# An antibody Fv against a Bacillaceae methyltransferase

The starting design is an antibody Fv set against helices and loops of a class I SAM-dependent methyltransferase from Bacillaceae.

Target: MGALQPGMDIHGSRSFGKDAKDCAEKAVQLDRQNRVNLIHGTIEDLPQLDFKFDAASCILVLHFVYELEAKLNLLRTVKANLKPGAPFVVVSAYGDRDGMELQDRLSIWKSFWLDAGHPQTNVDEMVNSRMMSLSFLPEAEIEQLLTEAVFRKVTRFFSTVLMAGWICHAE

Starting design: VH: DVHLQESGPGLVKPSQSLSLTCYVTGYSIRSDFYWTWIRQFPGNKLEWMGYIRYFDKTSYNPSLKNRISITRDTSKNQFFLKLNSVTAEDTASYYCAAARNGPFLYYMYWGQGTTLTVSS VL: QIVLTQSPAIMSASPGEKVTLTCSASSTVGDWPMYWYQQKPGSSPKLWIYSTSNLASGVPARFSGSGSGTSYSLTISSLEAEDGASYFCHQSYKKPFTFGGGTKLEIK

Here is the predicted structure of the unmutated complex.
């Protein structure tokens, strides 16, 4: 988790997003493999291209897409731009509010920030405005969305207090 | 903005089924909101009845036992309440409401409510 | 199930007074949030306070909320005539989700 950046990364091409102008310039300078990184942008910023990409990632993005159809459309757009068999990595907040596990994990997460010395008011604001506004889906529902978007071999490969990572492959 | 509007018969005879429709505009019912029914009895007591969400997953108040069913029609952007075998104790104002997906549910959007009377 | 008790059921106060409405839970909800709804006669409930202490959009600054564990409150620092309404607390910590019985605040 410590090295992960929010955003989408589609390997092998260039595109634009709300911060893409600056990111695209940096990507050209540092990565000559036509890689695209969409931080907080939308998938419709991805241009129509004559070729498909070798890999993609969607890191800390999905939980900000509140409509489930919009989540599915994002995943379908990623899939449509990948070569068959290409790997796709998703990192997202997850949890089932119907069970007490999510509530317990939020309590642990809050305690880590307080123990690290953050003021109570800052932690309360983060929980009440940022965490409470995230779209938390159970693991099974995230995997179902990936399968519905025609990804296969969906495997969760790590989890943290509030986040998990999946690897899957375009069919 | 999400807008919710209830519609139903107003009067139902005992032992029959109550059927209500919630019309949703301004947002897709396919979203990860919790599409909820809440009723308010004479005397103002509020009762959470249940919800439906994505993948047609439902959760119901155990007090309603197997009498309740909540369904949706995504092509019409509507969701429905069915309550079987009604009695006078089911006389209430019925609200549809929407809660944003998150660790705890709270109802940001409410319909204006529809009163249902169970009477011979 | 978690029973939320709001007492008294009816409270009267004059404009300018400080008013505190209470909500007691039958078991602890830990440090989890409480929600408050305002309802005027003939209208549906409106979200008033979310996550224990945050004011919903359009709620005047004279309102505040606090609490944890089993004891929660909604405070009006200086009552105004328009504040006459019923106020309900609500928990979504444990199913079935429940509302308090409400306190009807009457303006003298």

Numbering is sequential along each chain. Binder residues are marked VH or VL, and unmarked residues belong to the target. All structures and outcomes here are computed predictions, not measurements.

At the start, CDR-H1 lies along Tyr66 to Glu69, CDR-H2 meets Glu141 and Leu145, and CDR-H3 reaches Arg97, Leu106 and Met132. The VL loops contact Asp98, Met100, Gln103 and Lys110.

## Trial 1: VH F55Y/R100G

VH Phe55 rests against Glu141, Gln144 and Leu145, while VH Arg100 only brushes Tyr66 and Ser133. The predicted effect of these replacements is much stronger binding.

The pose shifts. VH Tyr55 reaches Leu68 and hydrogen-bonds to Glu148, and the VH Gly100 backbone bonds to Arg97. The added hydroxyl may suit this acidic helix, and shedding an arginine may ease the approach to Arg97, though neither effect is isolated. This variant becomes the working design.

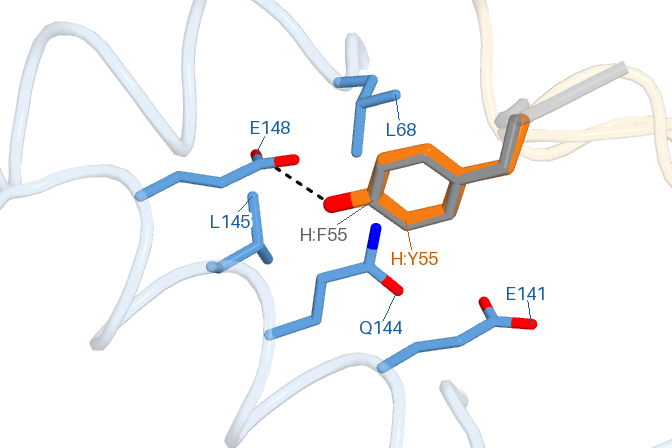
VH F55Y near Leu68, Glu141 and Glu148, with the old side chain gray, the new one orange and target residues blue. The close-ups each come from a single predicted structure, whose polar contacts are dashed; some don't hold up in repeat predictions, and the text doesn't count them.

## Trial 2: VH D32N with VL S92R

VH Asp32 hydrogen-bonds to Ser135 and, through its backbone, to Tyr66 and Arg97. The VL Ser92 backbone bonds to Gln103. The short version: much worse predicted binding.

No reliable pose emerges. Asparagine removes a negative charge near Arg97, and arginine may crowd CDR-L3.

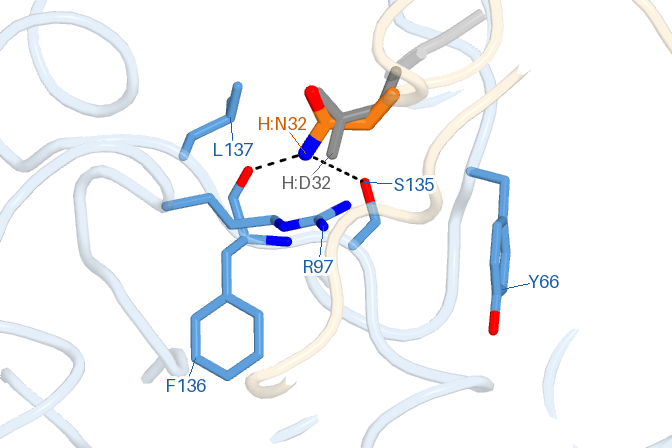
VH D32N near Tyr66, Arg97 and Ser135.

## Trial 3: VH R53H/K57Y

VH Arg53 and VH Lys57 both form salt bridges with Glu141. With these replacements, predicted association deteriorates sharply.

The binder's placement becomes uncertain, plausibly because neither histidine nor tyrosine offers Glu141 a dependable positive charge.

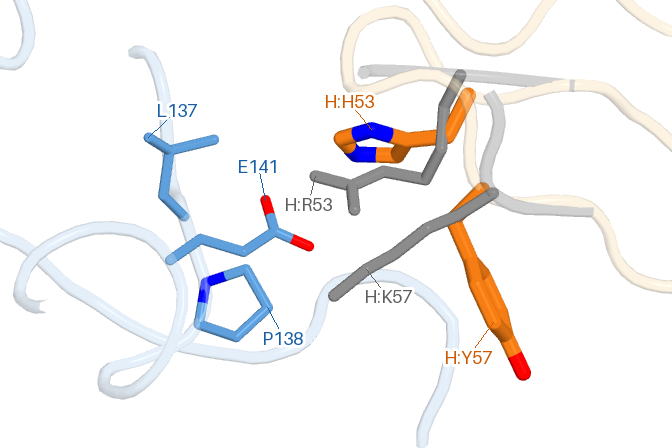
VH R53H/K57Y near Pro138 and Glu141, with the variant laid onto the earlier pose.

## Trial 4: VH R30P with VL D31E

VH Arg30 makes a salt bridge with Glu69 and a backbone bond with Leu68. VL Asp31 hydrogen-bonds to Ser107. Relative to the working design, predicted affinity decreases greatly.

No convincing complex forms. Proline lacks both charge and a backbone NH, while the longer glutamate may overshoot Ser107.

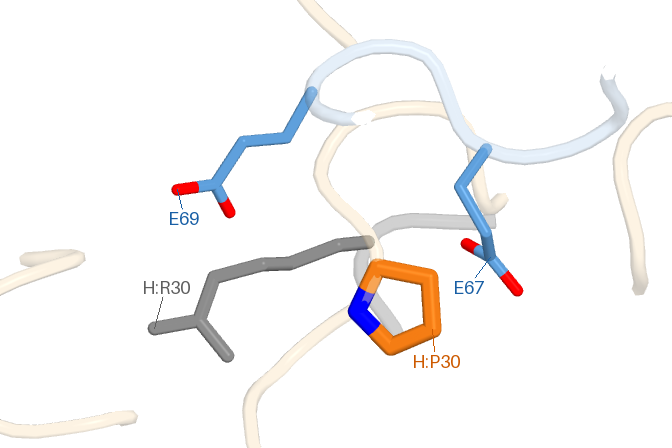
VH R30P near Glu67 and Glu69.

## Trial 5: VH F104I with VL P33G

VH Phe104 lies against Gln103, Leu106, Val127 and Met132, with a backbone bond to Arg97. VL Pro33 has no lasting target contact. For this variant, the modelled strength of binding grows.

VH Ile104 keeps only Gln103, and VL Gly33 stays clear of the target, but neighbouring VL Trp32 now leans on Gln103 and bonds to its backbone. A smaller side chain or a freer CDR-L1 may let the tryptophan settle. Both replacements join the working design.

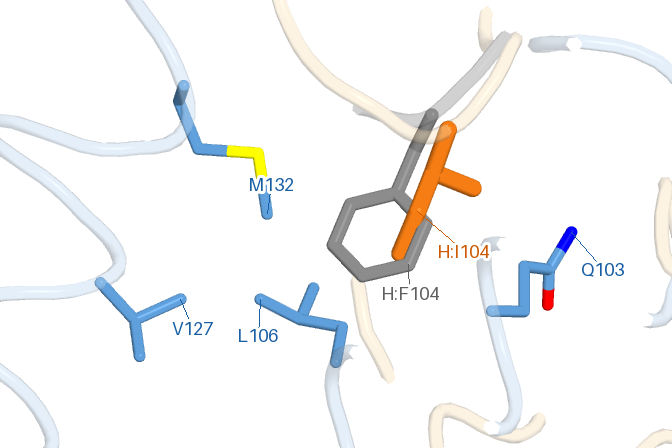
VH F104I near Gln103, Leu106, Val127 and Met132.

## Trial 6: VH G100L with VL Y93F

The VH Gly100 backbone bonds to Arg97. VL Tyr93 touches Met100 and Gln103 and hydrogen-bonds to Asp104. These changes greatly decrease the binder's expected affinity.

The pose is unresolved. Phenylalanine lacks the hydroxyl that suits Asp104, and leucine may distort CDR-H3.

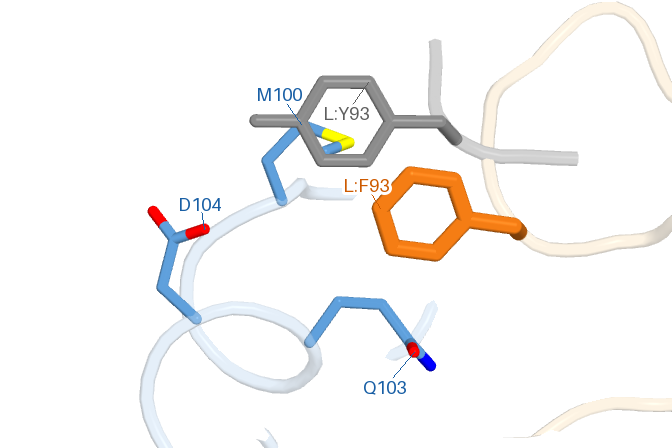
VL Y93F near Met100, Gln103 and Asp104.

## Trial 7: VH Y27A/S31V

Both old residues graze Tyr66, and VH Ser31 also grazes Glu67. The predicted effect is weaker binding.

VH Ala27 makes no lasting contact, and VH Val31 sits against Tyr66. VH Asp32 gains a salt bridge with Arg97 but loses its bonds to Tyr66 and Ser135, suggesting that these peripheral positions help shape CDR-H1.

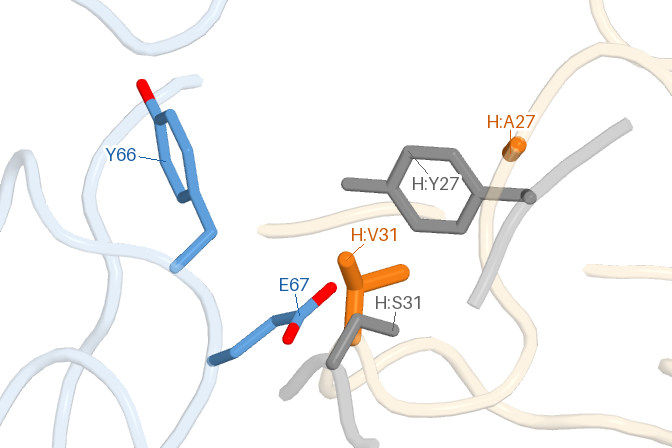
VH Y27A/S31V near Tyr66 and Glu67.

## Trial 8: VH S28T/D32L

VH Ser28 hydrogen-bonds to Glu67, and VH Asp32 links Tyr66, Arg97 and Ser135. In short, binding is expected to be much worse.

No dependable arrangement appears. Threonine keeps a hydroxyl, so suspicion falls on leucine, whose side chain cannot bond to Ser135.

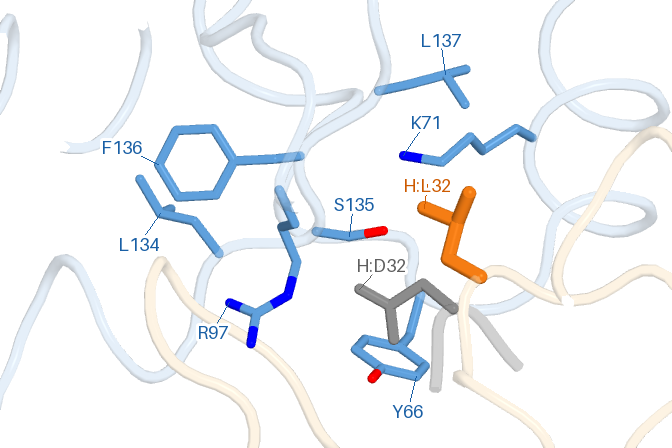
VH D32L near Tyr66, Arg97 and Ser135.

## Trial 9: VH P103R with VL Y93W

VH Pro103 nestles among Leu102, Leu106, Met132 and Phe136. VL Tyr93 meets Met100, Gln103 and Asp104. With this pair, modelled association deteriorates severely.

The binder finds no clear position. Arginine probably fits the hydrophobic patch poorly, and tryptophan, like phenylalanine earlier, lacks a hydroxyl for Asp104.

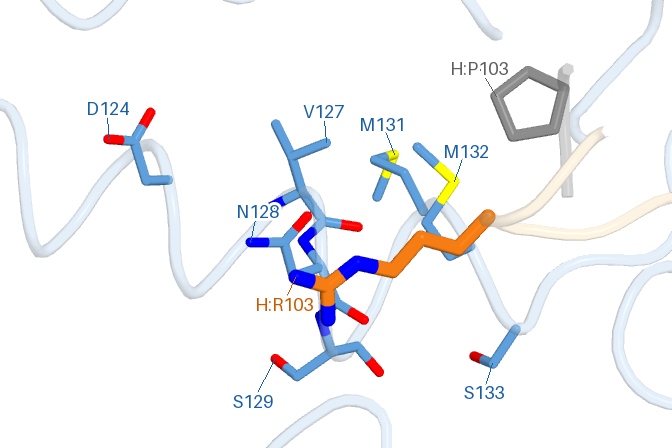
VH P103R near Val127, Met131 and Met132, with the variant laid onto the earlier pose.

## Trial 10: VL D31E/S92G

VL Asp31 hydrogen-bonds to Ser107, and the VL Ser92 backbone to Gln103. Against the working design, computed affinity falls steeply.

Placement is unreliable, as in the earlier trial containing VL D31E. That hints at a need for the shorter acid, although glycine could also loosen CDR-L3.

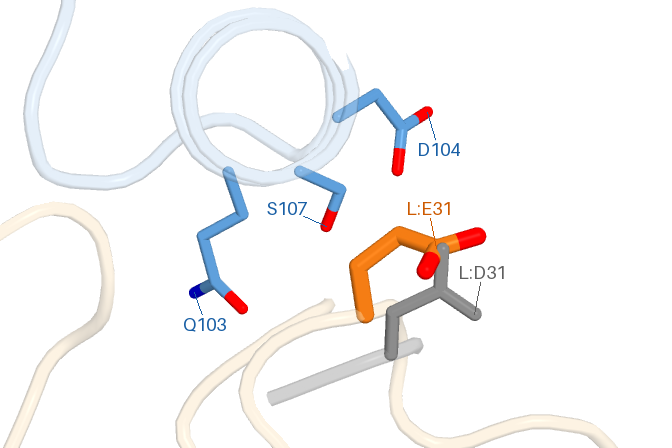
VL D31E near Gln103, Asp104 and Ser107, with the variant laid onto the earlier pose.

## Trial 11: VH Y55A/G100H

VH Tyr55 covers Leu68, Glu141 and Gln144 and bonds to Glu148, while the VH Gly100 backbone holds Arg97. For this variant, predicted binding strength shrinks drastically.

No credible pose results. Alanine gives up both ring and hydroxyl, and histidine may be awkward beside Arg97.

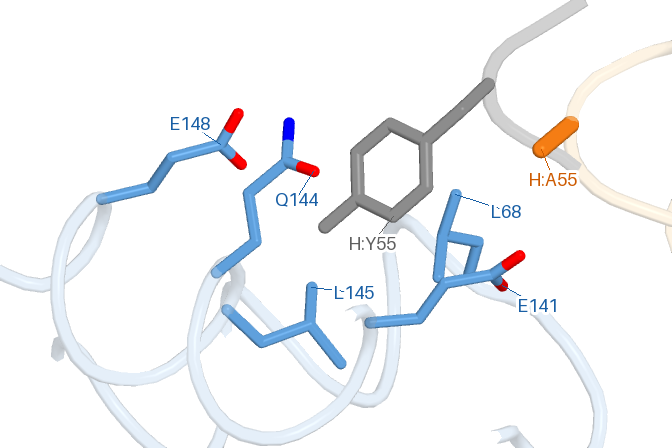
VH Y55A near Leu68, Glu141, Gln144 and Glu148.

## Trial 12: VH F33L/Y55R

VH Phe33 skims Arg97, and VH Tyr55 spans Leu68 to Glu148. These changes lower the expected affinity.

VH Leu33 has no stable contact. VH Arg55 forms salt bridges with Glu141 and Glu148, but VH Arg53 abandons Glu141 for Asp96 and Asp98. The new charge may displace an existing partner rather than add to it.

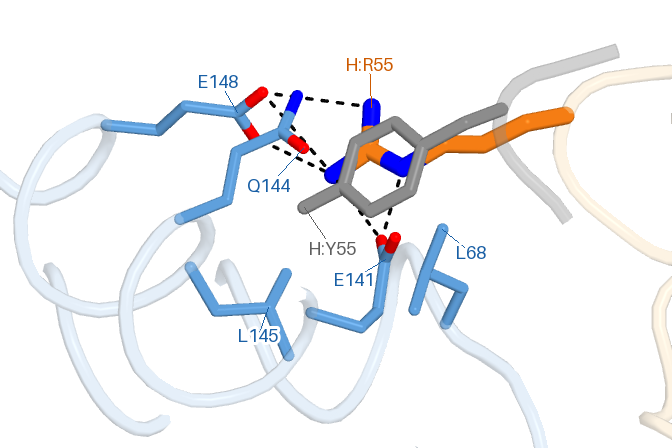
VH Y55R near Leu68, Glu141 and Glu148.

## Trial 13: VH Y34K/Y54N

VH Tyr34 lies against Arg97. VH Tyr54 bonds to the Tyr66 backbone and touches Glu67, Leu68, Lys71 and Leu137. The computed effect is far weaker binding.

VH Lys34 pairs with Asp96 and Asp98 but brings positive charge close to Arg97, and VH Asn54 retains only Leu68. Backbone bonds from VH Asp32 to Tyr66 and VH Gly102 to Arg97 disappear. Salt bridges apparently cannot compensate for the lost rings.

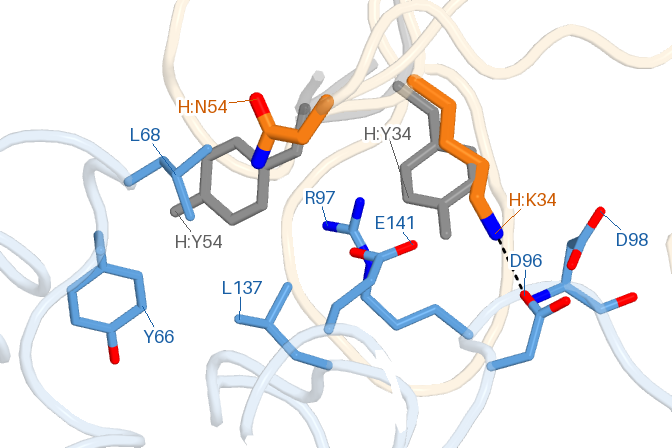
VH Y34K/Y54N near Leu68, Asp96, Arg97 and Asp98.

## Trial 14: VH G100Y with VL W32I

The VH Gly100 backbone bonds to Arg97. VL Trp32 spreads over Gln103, Leu106, Ser107, Lys110 and Val127, hydrogen-bonding to Ser107 and the Gln103 backbone. The short version: worse predicted binding.

VH Tyr100 keeps the Arg97 bond and touches Met132, so that bond does not require glycine. VL Ile32 reaches only Leu106, making the loss of the broad indole the likelier cause.

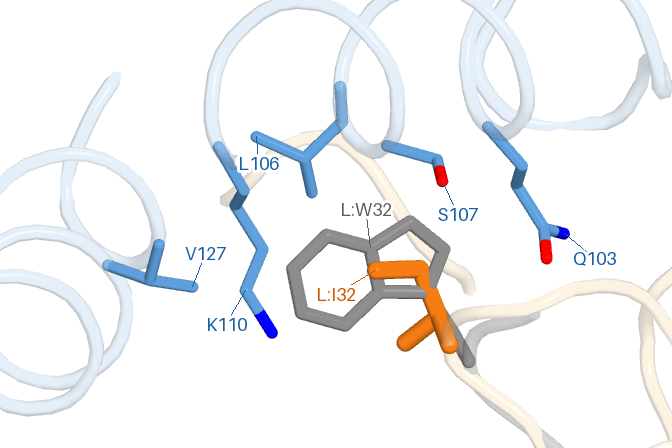
VL W32I near Gln103, Leu106, Ser107 and Lys110.

## Trial 15: VH F33L/S59E

VH Phe33 lightly contacts Arg97, and VH Ser59 is just within reach of Asp98. With these replacements, predicted association deteriorates markedly.

The pose cannot be trusted. Since VH F33L appeared earlier in a milder loss, repulsion between the glutamate and Asp98 is a reasonable suspect.

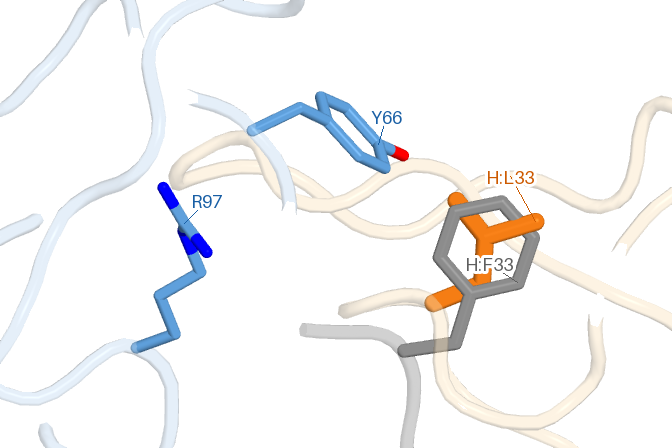
VH F33L near Tyr66 and Arg97.

## Trial 16: VH Y54I/G102L

VH Tyr54 sits among Tyr66, Glu67, Leu68, Lys71 and Leu137. The VH Gly102 backbone bonds to Arg97, Met132 and Leu134. Compared with the working design, modelled affinity drops sharply.

Both new residues make only glancing contact, and VH Asp32 loses Tyr66 and Ser135. Isoleucine lacks tyrosine's reach, and leucine probably prevents the close backbone approach that glycine allows.

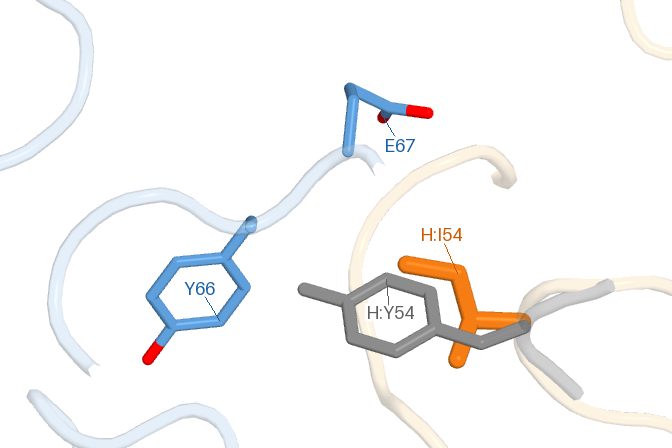
VH Y54I near Tyr66 and Glu67, with the old binder laid onto the new pose.

## Trial 17: VH D32P/R53E

VH Asp32 bonds to Tyr66, Arg97 and Ser135, and VH Arg53 pairs with Glu141. For this variant, expected binding strength shrinks greatly.

VH Pro32 touches Tyr66 but keeps only the bond to Arg97. VH Glu53 pairs with Arg97 instead of Glu141, and VH Tyr54 leaves Leu68 and Leu137. Charge reversal may pull CDR-H2 out of place while proline disrupts CDR-H1 bonding.

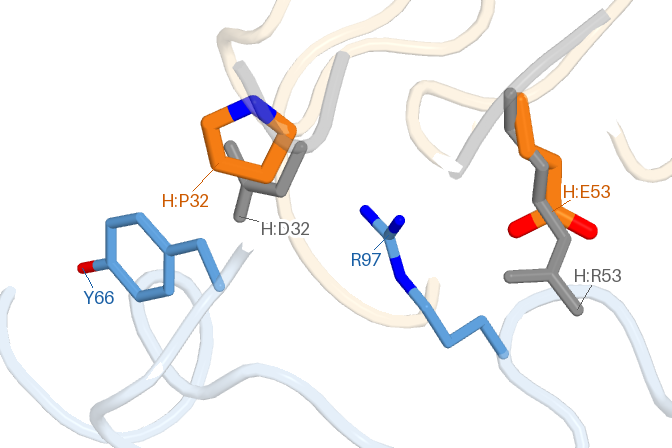
VH D32P/R53E near Tyr66 and Arg97, with the old binder laid onto the new pose.

## What this target wants

The best design comes from trial 5 and carries VH F55Y/R100G/F104I with VL P33G. Its interface is confidently modelled, and it is predicted to bind far better than the start.

Final design: VH: DVHLQESGPGLVKPSQSLSLTCYVTGYSIRSDFYWTWIRQFPGNKLEWMGYIRYYDKTSYNPSLKNRISITRDTSKNQFFLKLNSVTAEDTASYYCAAAGNGPILYYMYWGQGTTLTVSS VL: QIVLTQSPAIMSASPGEKVTLTCSASSTVGDWGMYWYQQKPGSSPKLWIYSTSNLASGVPARFSGSGSGTSYSLTISSLEAEDGASYFCHQSYKKPFTFGGGTKLEIK

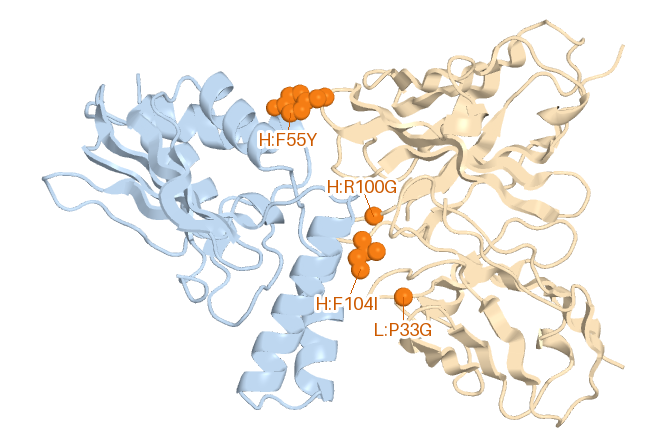
The final complex, with target pale blue, binder pale orange and side chains that differ from the start as orange spheres.

Because replacements came in pairs, preferences at single positions remain inferences. Around Arg97 and Met132 to Phe136, the predictions favor close backbone contact: glycine at VH 100 and 102, aspartate at VH 32 for Ser135, and proline at VH 103 in the hydrophobic patch. Near Leu68 and Glu141 to Glu148, they favor tyrosines at VH 54 and 55, with positive charges at VH 53 and 57. Along the Gln103 helix, they favor VL Asp31, VL Trp32 and VL Tyr93, with VH Ile104 and VL Gly33 alongside.

The predictions argue against positive charge beside Arg97, negative charge beside Asp98, bulk at the CDR-H3 glycines, and trading well-seated tyrosines or existing hydrogen bonds for new salt bridges.